Side-chain changes in a minibinder against a bacterial HEPN domain protein

The target is a bacterial Apea-like HEPN domain-containing protein, possibly just one domain of it. Its site is a mostly helical surface that mixes hydrophobic, polar and charged side chains and takes in both ends of the chain shown.

Target sequence: MSDPIDVFSSYWRGFNNLFSSVGQGQERDLIKSYLGVNISPEQAQEVLDKNATEIDYLLSQPVIDMRGNGKDTLPNIDAFQGAADTKAKLSELFMVIYQVRCNLEHGQKSPTSDRDVRLCACAAPIVSYVLERNA

The binder has 76 residues and meets the site with helices 1 and 3.

Starting sequence: NSANSSLADLSKAELEEQRKVYIDVGKHMAERMGKGGVSDDAIEKVVDEFFKKNVYLNFNKLFFLFIIKIKKFLKQ

Co-folded model of the target and the binder:
Amino acid sequence: MSDPIDVFSSYWRGFNNLFSSVGQGQERDLIKSYLGVNISPEQAQEVLDKNATEIDYLLSQPVIDMRGNGKDTLPNIDAFQGAADTKAKLSELFMVIYQVRCNLEHGQKSPTSDRDVRLCACAAPIVSYVLERNA
Amino acid sequence: NSANSSLADLSKAELEEQRKVYIDVGKHMAERMGKGGVSDDAIEKVVDEFFKKNVYLNFNKLFFLFIIKIKKFLKQ
């Protein structure tokens, strides 16, 4: 069985090829733009329905920014829960997943936790859905 | 940061870890596409041939191209 962090990282690298071609700007903006253009409301609903357990875990507790800047994903969790439209929900979910990815890059100086492993295991199928349908 | 690295830069252990990831991804894709009849051996051969052919390819592009390759293989 493959390491969930390695599986997630591989899917993220693949997804990066999709969103990085959108244009210029910060990666958060590129991800939101990519999803807004390329994921239909029906596809967004399907992702949310098929991954409900994984999403519950990802949103159960804020992911704290490892840089120690006082930021976390609580605003994204709140926005996800308050959004009326599935594409908006998907965008906020991907902001949570992006924070998981950023923390892995900055956390190379720290041991990975059981929580990091579970976050990656939950994120991987969500990222894989988008990559596989748009590659 | 190994964003511009390739399979050629990996230790034997690291290469085996990557091989396992690609095989697991291929099995998962086969399951999702309703291709449960495709053997584990067939997927392993696709991964091994892909790695052999792309030893020097940049890691960021490698996985993306693999998704394209395995998807085409499974649709046959």

All structures and binding outcomes here are computational estimates, and none has been measured. Each round mutates the baseline, the best design so far, and is compared with it. Mutations always refer to the binder.

1. F64M replaces a helix 3 phenylalanine that lies against target N17, L18, L131 and A135. The variant underperforms badly in silico and is dropped. No reliable binding pose emerges, which suggests that a flexible methionine cannot stand in for a broad, rigid ring on this patch.

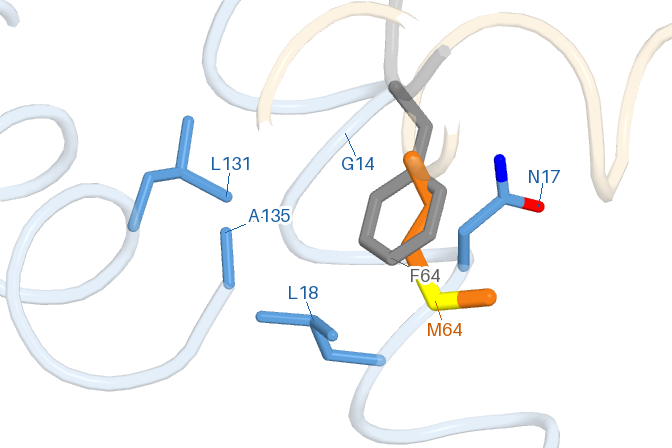
F64M is shown with the old side chain in gray, the new one in orange and target G14, N17, L18, L131 and A135 in blue. The close-ups each come from a single predicted structure, whose polar contacts are dashed; the text follows the consensus of the predictions, so the two can differ.

2. I67K puts lysine in place of a helix 3 isoleucine resting on target L131. It comes out far behind in the prediction, so I67 stays. The binder cannot be placed with confidence, probably because a charge is costly to bury against leucine.

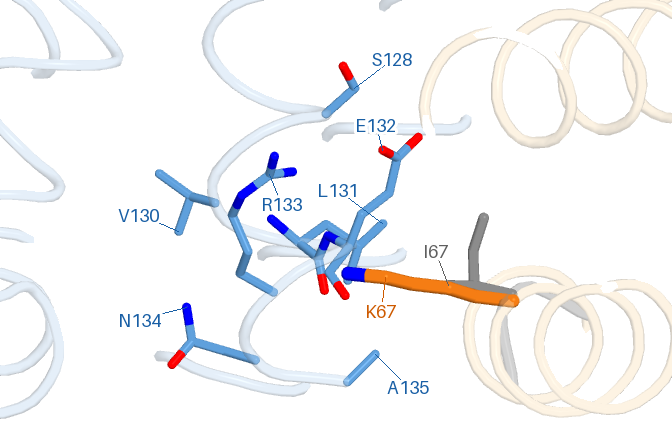
I67K is overlaid on the baseline pose near target L131, E132 and A135.

3. V25K changes the helix 1 valine that sits against target Y11. This is predicted to be severely damaging and is discarded. The model finds no convincing complex; a long, charged side chain likely fits poorly where a small hydrophobic one met the tyrosine ring.

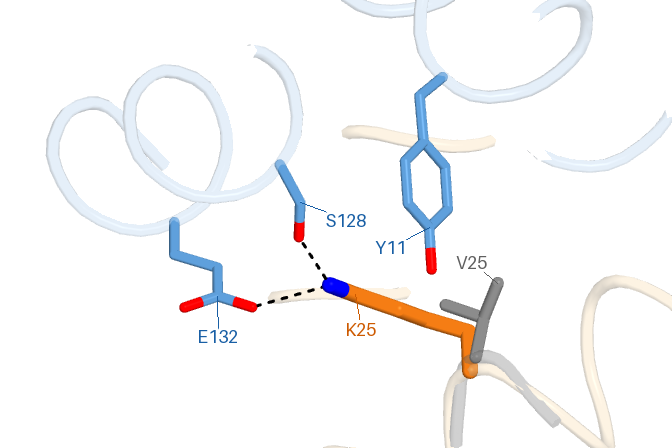
V25K appears beside target Y11, S128 and E132.

4. K20N+F64V+I68Y alters both contacting helices. Binder K20 makes a backbone hydrogen bond to target S2, F64 covers the patch around target L18 and L131, and I68 touches target A135. The combination scores far below the baseline and is set aside. With no dependable pose, blame is hard to assign, although round 1 makes the lost ring a suspect.

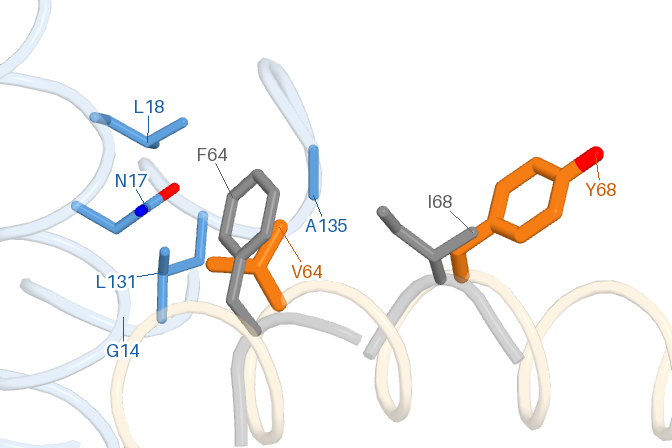
F64V and I68Y are drawn with target N17, L18, L131 and A135.

5. V25L adds one carbon to the side chain touching target Y11. In silico it underperforms by a wide margin, and valine is retained. The docking becomes uncertain, as it did with lysine. Since leucine is also hydrophobic, size or branching probably matters here.

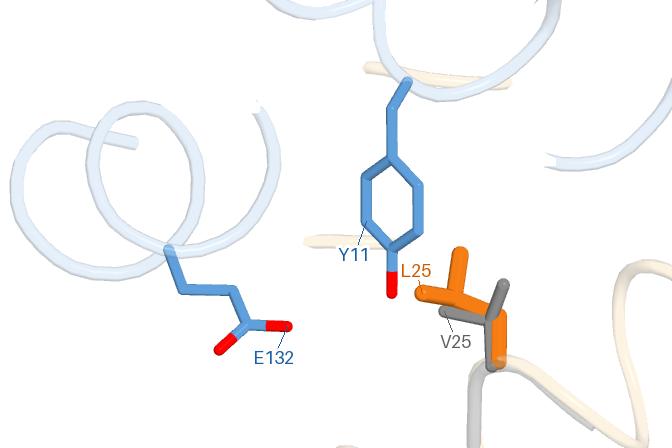
V25L is superimposed on the baseline pose beside target Y11 and E132.

6. E17K reverses the charge of a helix 1 glutamate lying close to target D6. The variant comes out far ahead in the prediction and becomes the baseline. Binder K17 forms a salt bridge with D6, and binder N60 now packs against target N16. The likely explanation is electrostatic, as two neighbouring carboxylates give way to a complementary pair.

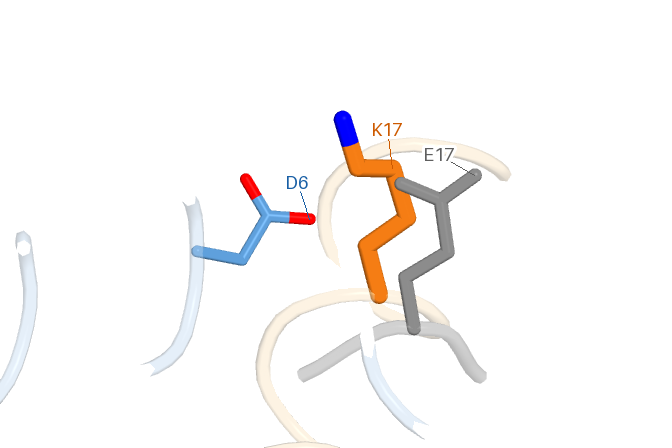
E17K is shown next to target D6.

7. In Q18R+I23V+N60D, binder Q18 only grazes target S10 and R13, I23 has no consistent partner, and N60 lies against target R13 and N16, hydrogen bonding to the latter. The set scores below the baseline and is not kept. D60 gains a salt bridge to R13 and a backbone hydrogen bond to target N17, and binder F64 reaches target G14, while R18 and V23 make no lasting contact. Losing the N16 interactions may outweigh these gains, but the three effects cannot be separated.

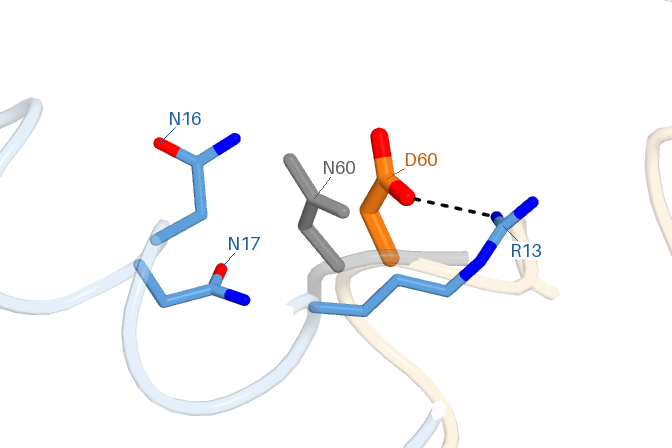
N60D is drawn among target R13, N16 and N17.

8. V21M+R32V+F64L changes three interface residues. Binder V21 touches target D6 and V7 and makes a backbone hydrogen bond to S2, R32 forms a salt bridge with target E132, and F64 covers the patch around target L18. The variant underperforms in silico, leaving the baseline unchanged. M21 spreads over target S2, D6, V7 and S10, but V32 merely touches E132 and L64 holds only L18. Hydrogen bonds also shift elsewhere, with binder H28 gaining one to E132 and K20 losing its bond to S2. The missing salt bridge and reduced coverage at position 64 are both plausible costs.

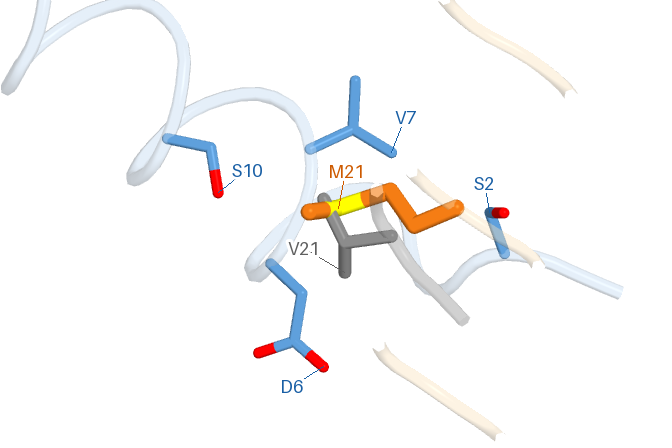
V21M appears with target S2, D6, V7 and S10.

9. S5L+K12P+F64Y changes two residues without stable target contacts, S5 in a loop and K12 in helix 1, and adds a hydroxyl to the ring lying on target N17, L18, L131 and A135. The combination is predicted to be advantageous, and all three mutations are carried forward. Y64 keeps the same partners, consistent with a preference for an aromatic ring, while L5 and P12 stay off the target. The contacts do not explain the gain.

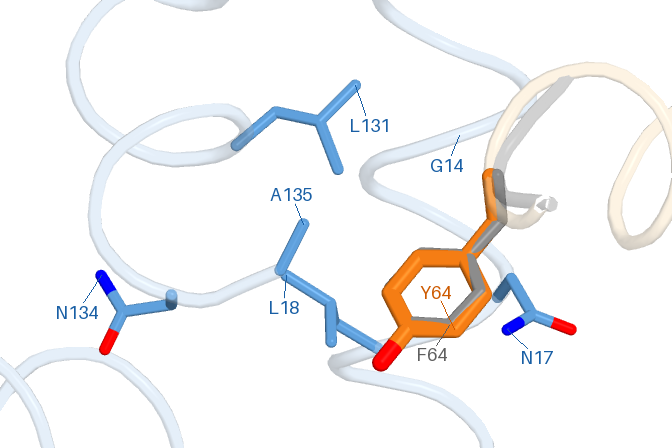
F64Y is shown against target N17, L18, L131 and A135.

10. K17N+H28T replaces the lysine paired with target D6 and a helix 1 histidine that has no regular partner. The prediction is about level with the baseline, which stands. The new asparagine hydrogen bonds to D6, T28 stays free, and binder D24 picks up packing against target S2. This suggests that round 6 owed more to removing the repulsion than to forming a salt bridge.

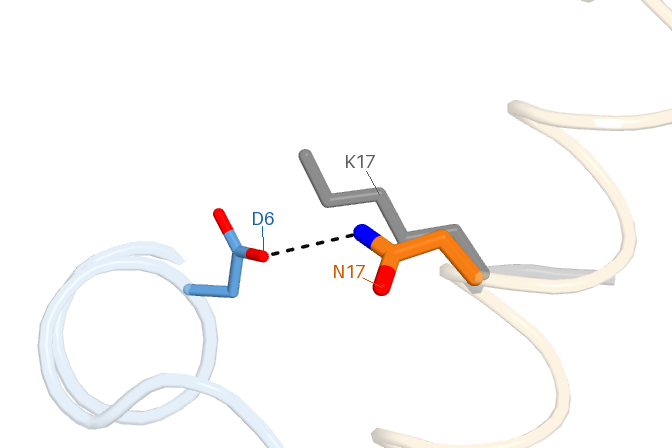
K17N is drawn beside target D6.

11. N60E+F63Y+K71L falls entirely in helix 3. Binder N60 touches target R13 and hydrogen bonds to N16, F63 nestles among target S10, Y11 and L131, and K71 hydrogen bonds to the backbone of target E132 and A135. The variant scores far below the baseline and is dropped. It has no trustworthy pose to inspect. A buried hydroxyl at 63, an acid at 60 or the loss of the lysine's hydrogen bonds could each contribute.

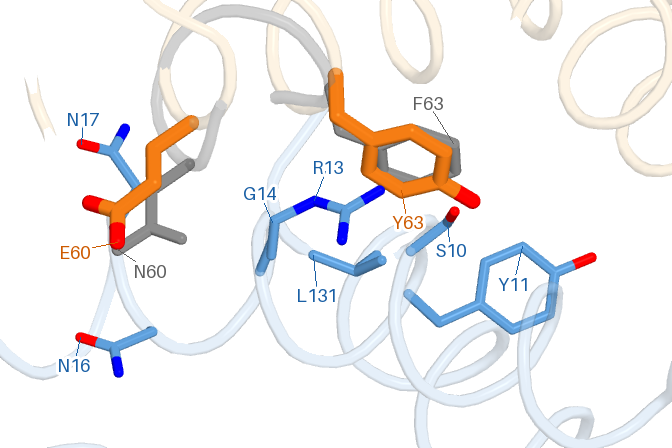
N60E and F63Y appear with target S10, Y11, R13, N16 and L131.

12. Q18R+H28W+K61H involves the margins of the interface, where binder Q18 skims target S10 and R13, H28 has no persistent contact, and K61 brushes target N17. Together the mutations are predicted to be very damaging, and none is kept. The complex is no longer confidently modelled, and such faint original contacts do not explain why. Tryptophan may crowd the interface, or R18, also present in round 7, may repel target R13.

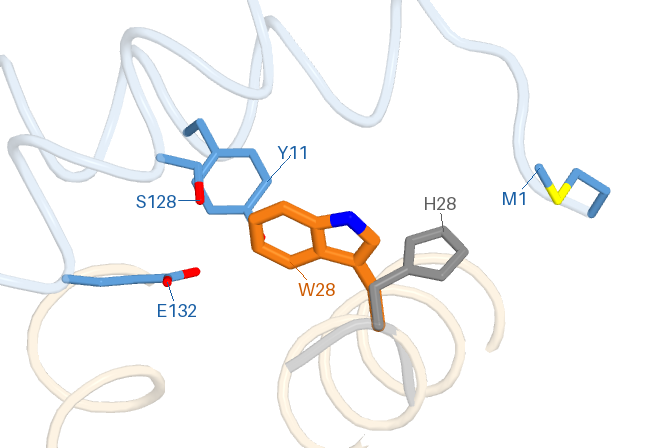
H28W is overlaid on the baseline pose near target M1, Y11, S128 and E132.

13. R32K shortens a helix 1 residue that hydrogen bonds to target Y11 and S128 and pairs with E132. The swap is predicted to be tolerated, with little change, and the baseline keeps arginine. Lysine preserves the salt bridge and the S128 bond, while binder F63 adds a contact with target G14. The bond to Y11 therefore looks dispensable when the charge pair survives.

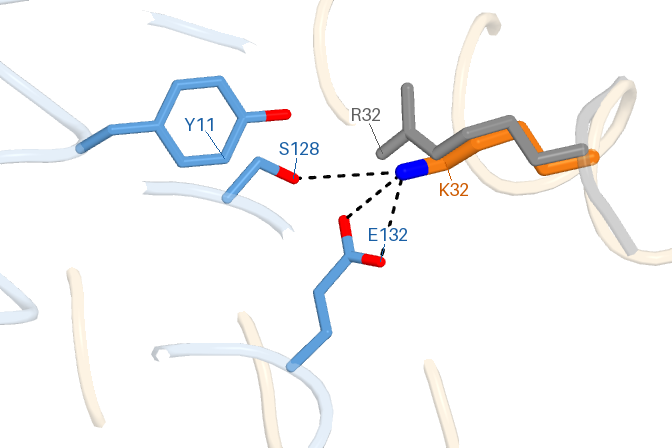
R32K is shown with target Y11, S128 and E132.

14. I68S puts a small polar residue in place of the isoleucine on target A135. It scores about the same as the baseline, so I68 remains. Serine hardly reaches A135, and binder F63 again picks up target G14. The packing at position 68 apparently contributes little.

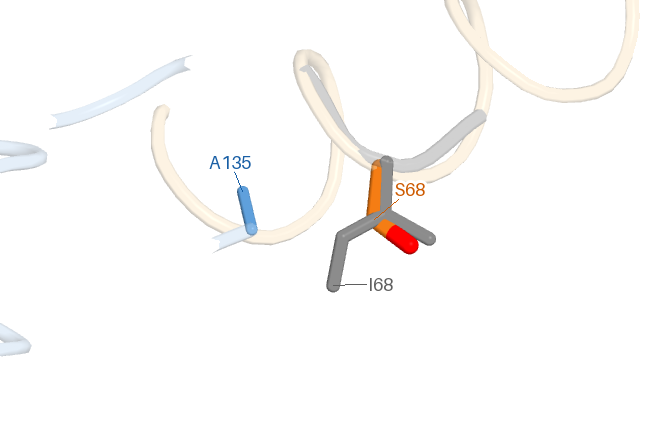
I68S is drawn next to target A135.

15. V25L returns on the present baseline, where the valine still rests on target Y11. Once more it comes out far behind in the prediction and is discarded. No credible pose results, so the apparent need for a compact side chain persists despite the mutations adopted since round 5.

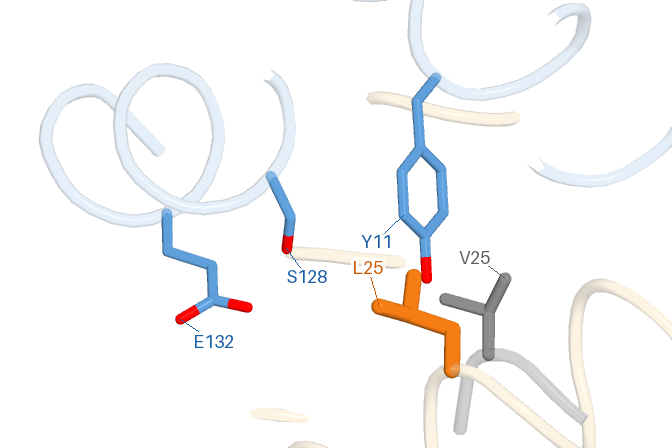
V25L appears alongside target Y11, S128 and E132.

16. K17H+M29K+F63I changes the lysine paired with target D6, the methionine lying against target E132, and the ring among target S10, Y11 and L131. The variant underperforms heavily in silico and is not adopted. Its placement on the target is unresolved. Position 17 accepted a neutral residue in round 10, so suspicion leans toward the lost ring or the new charge at 29, though neither is tested alone.

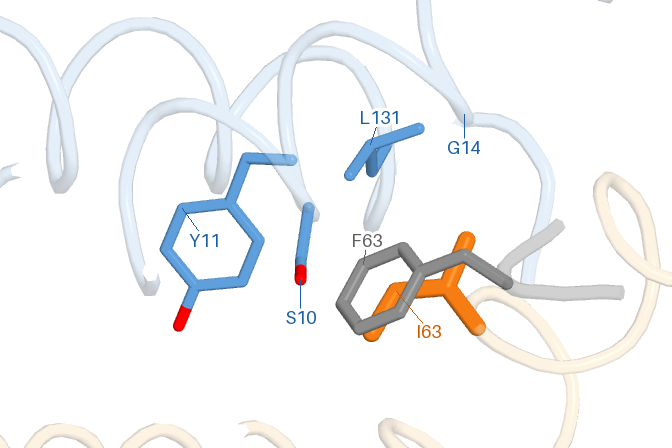
F63I is shown among target S10, Y11, G14 and L131.

17. H28S+F59M replaces the histidine that lacks a steady partner and a helix 3 phenylalanine that only just reaches target R13. The pair outperforms the baseline in silico, and both mutations are kept. M59 packs against R13, binder N60 gains a hydrogen bond to the same arginine, and F63 contacts target G14; S28 stays off the target. Flexible methionine may help helix 3 settle around R13, although a contribution from S28 cannot be excluded.

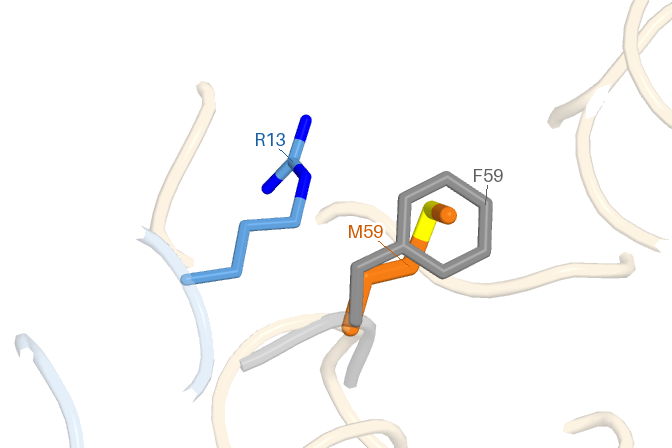
F59M is drawn beside target R13.

The best design is that of round 17, which carries S5L+K12P+E17K+H28S+F59M+F64Y. It scores far above the starting design in the prediction, and its interface is modelled with confidence.

Final sequence: NSANLSLADLSPAELEKQRKVYIDVGKSMAERMGKGGVSDDAIEKVVDEFFKKNVYLNMNKLFYLFIIKIKKFLKQ

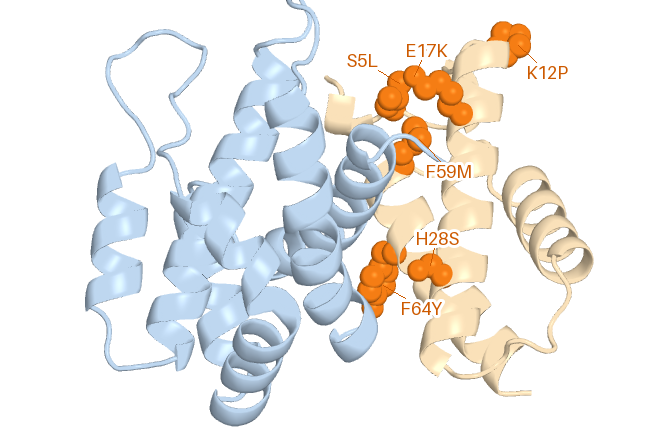
The whole final complex is shown with the target in pale blue, the binder in pale orange and the side chains that differ from the start as orange spheres.

On binder helix 1, the predictions favor avoiding a negative charge at position 17, opposite target D6. Lysine gives the clearest predicted gain, and asparagine appears to serve about as well. Position 25 is best left as a compact valine against target Y11, and either arginine or lysine at 32 can pair with target E132. Binder K20, V21 and D24 hold the target's N-terminal end and M29 lies on E132, though none of these is tested alone.

On helix 3, the predictions favor an aromatic ring at 64 and hydrophobic isoleucine at 67, both against target L131. Evidence from combined mutations also supports phenylalanine at 63, methionine at 59 and asparagine at 60 by target R13, and lysine at 71 for the target's C-terminal backbone. Position 68 can shrink to serine with little predicted effect. The main things to avoid are an acid beside target D6, a longer side chain at 25, lysine at 67 and loss of the ring at 64.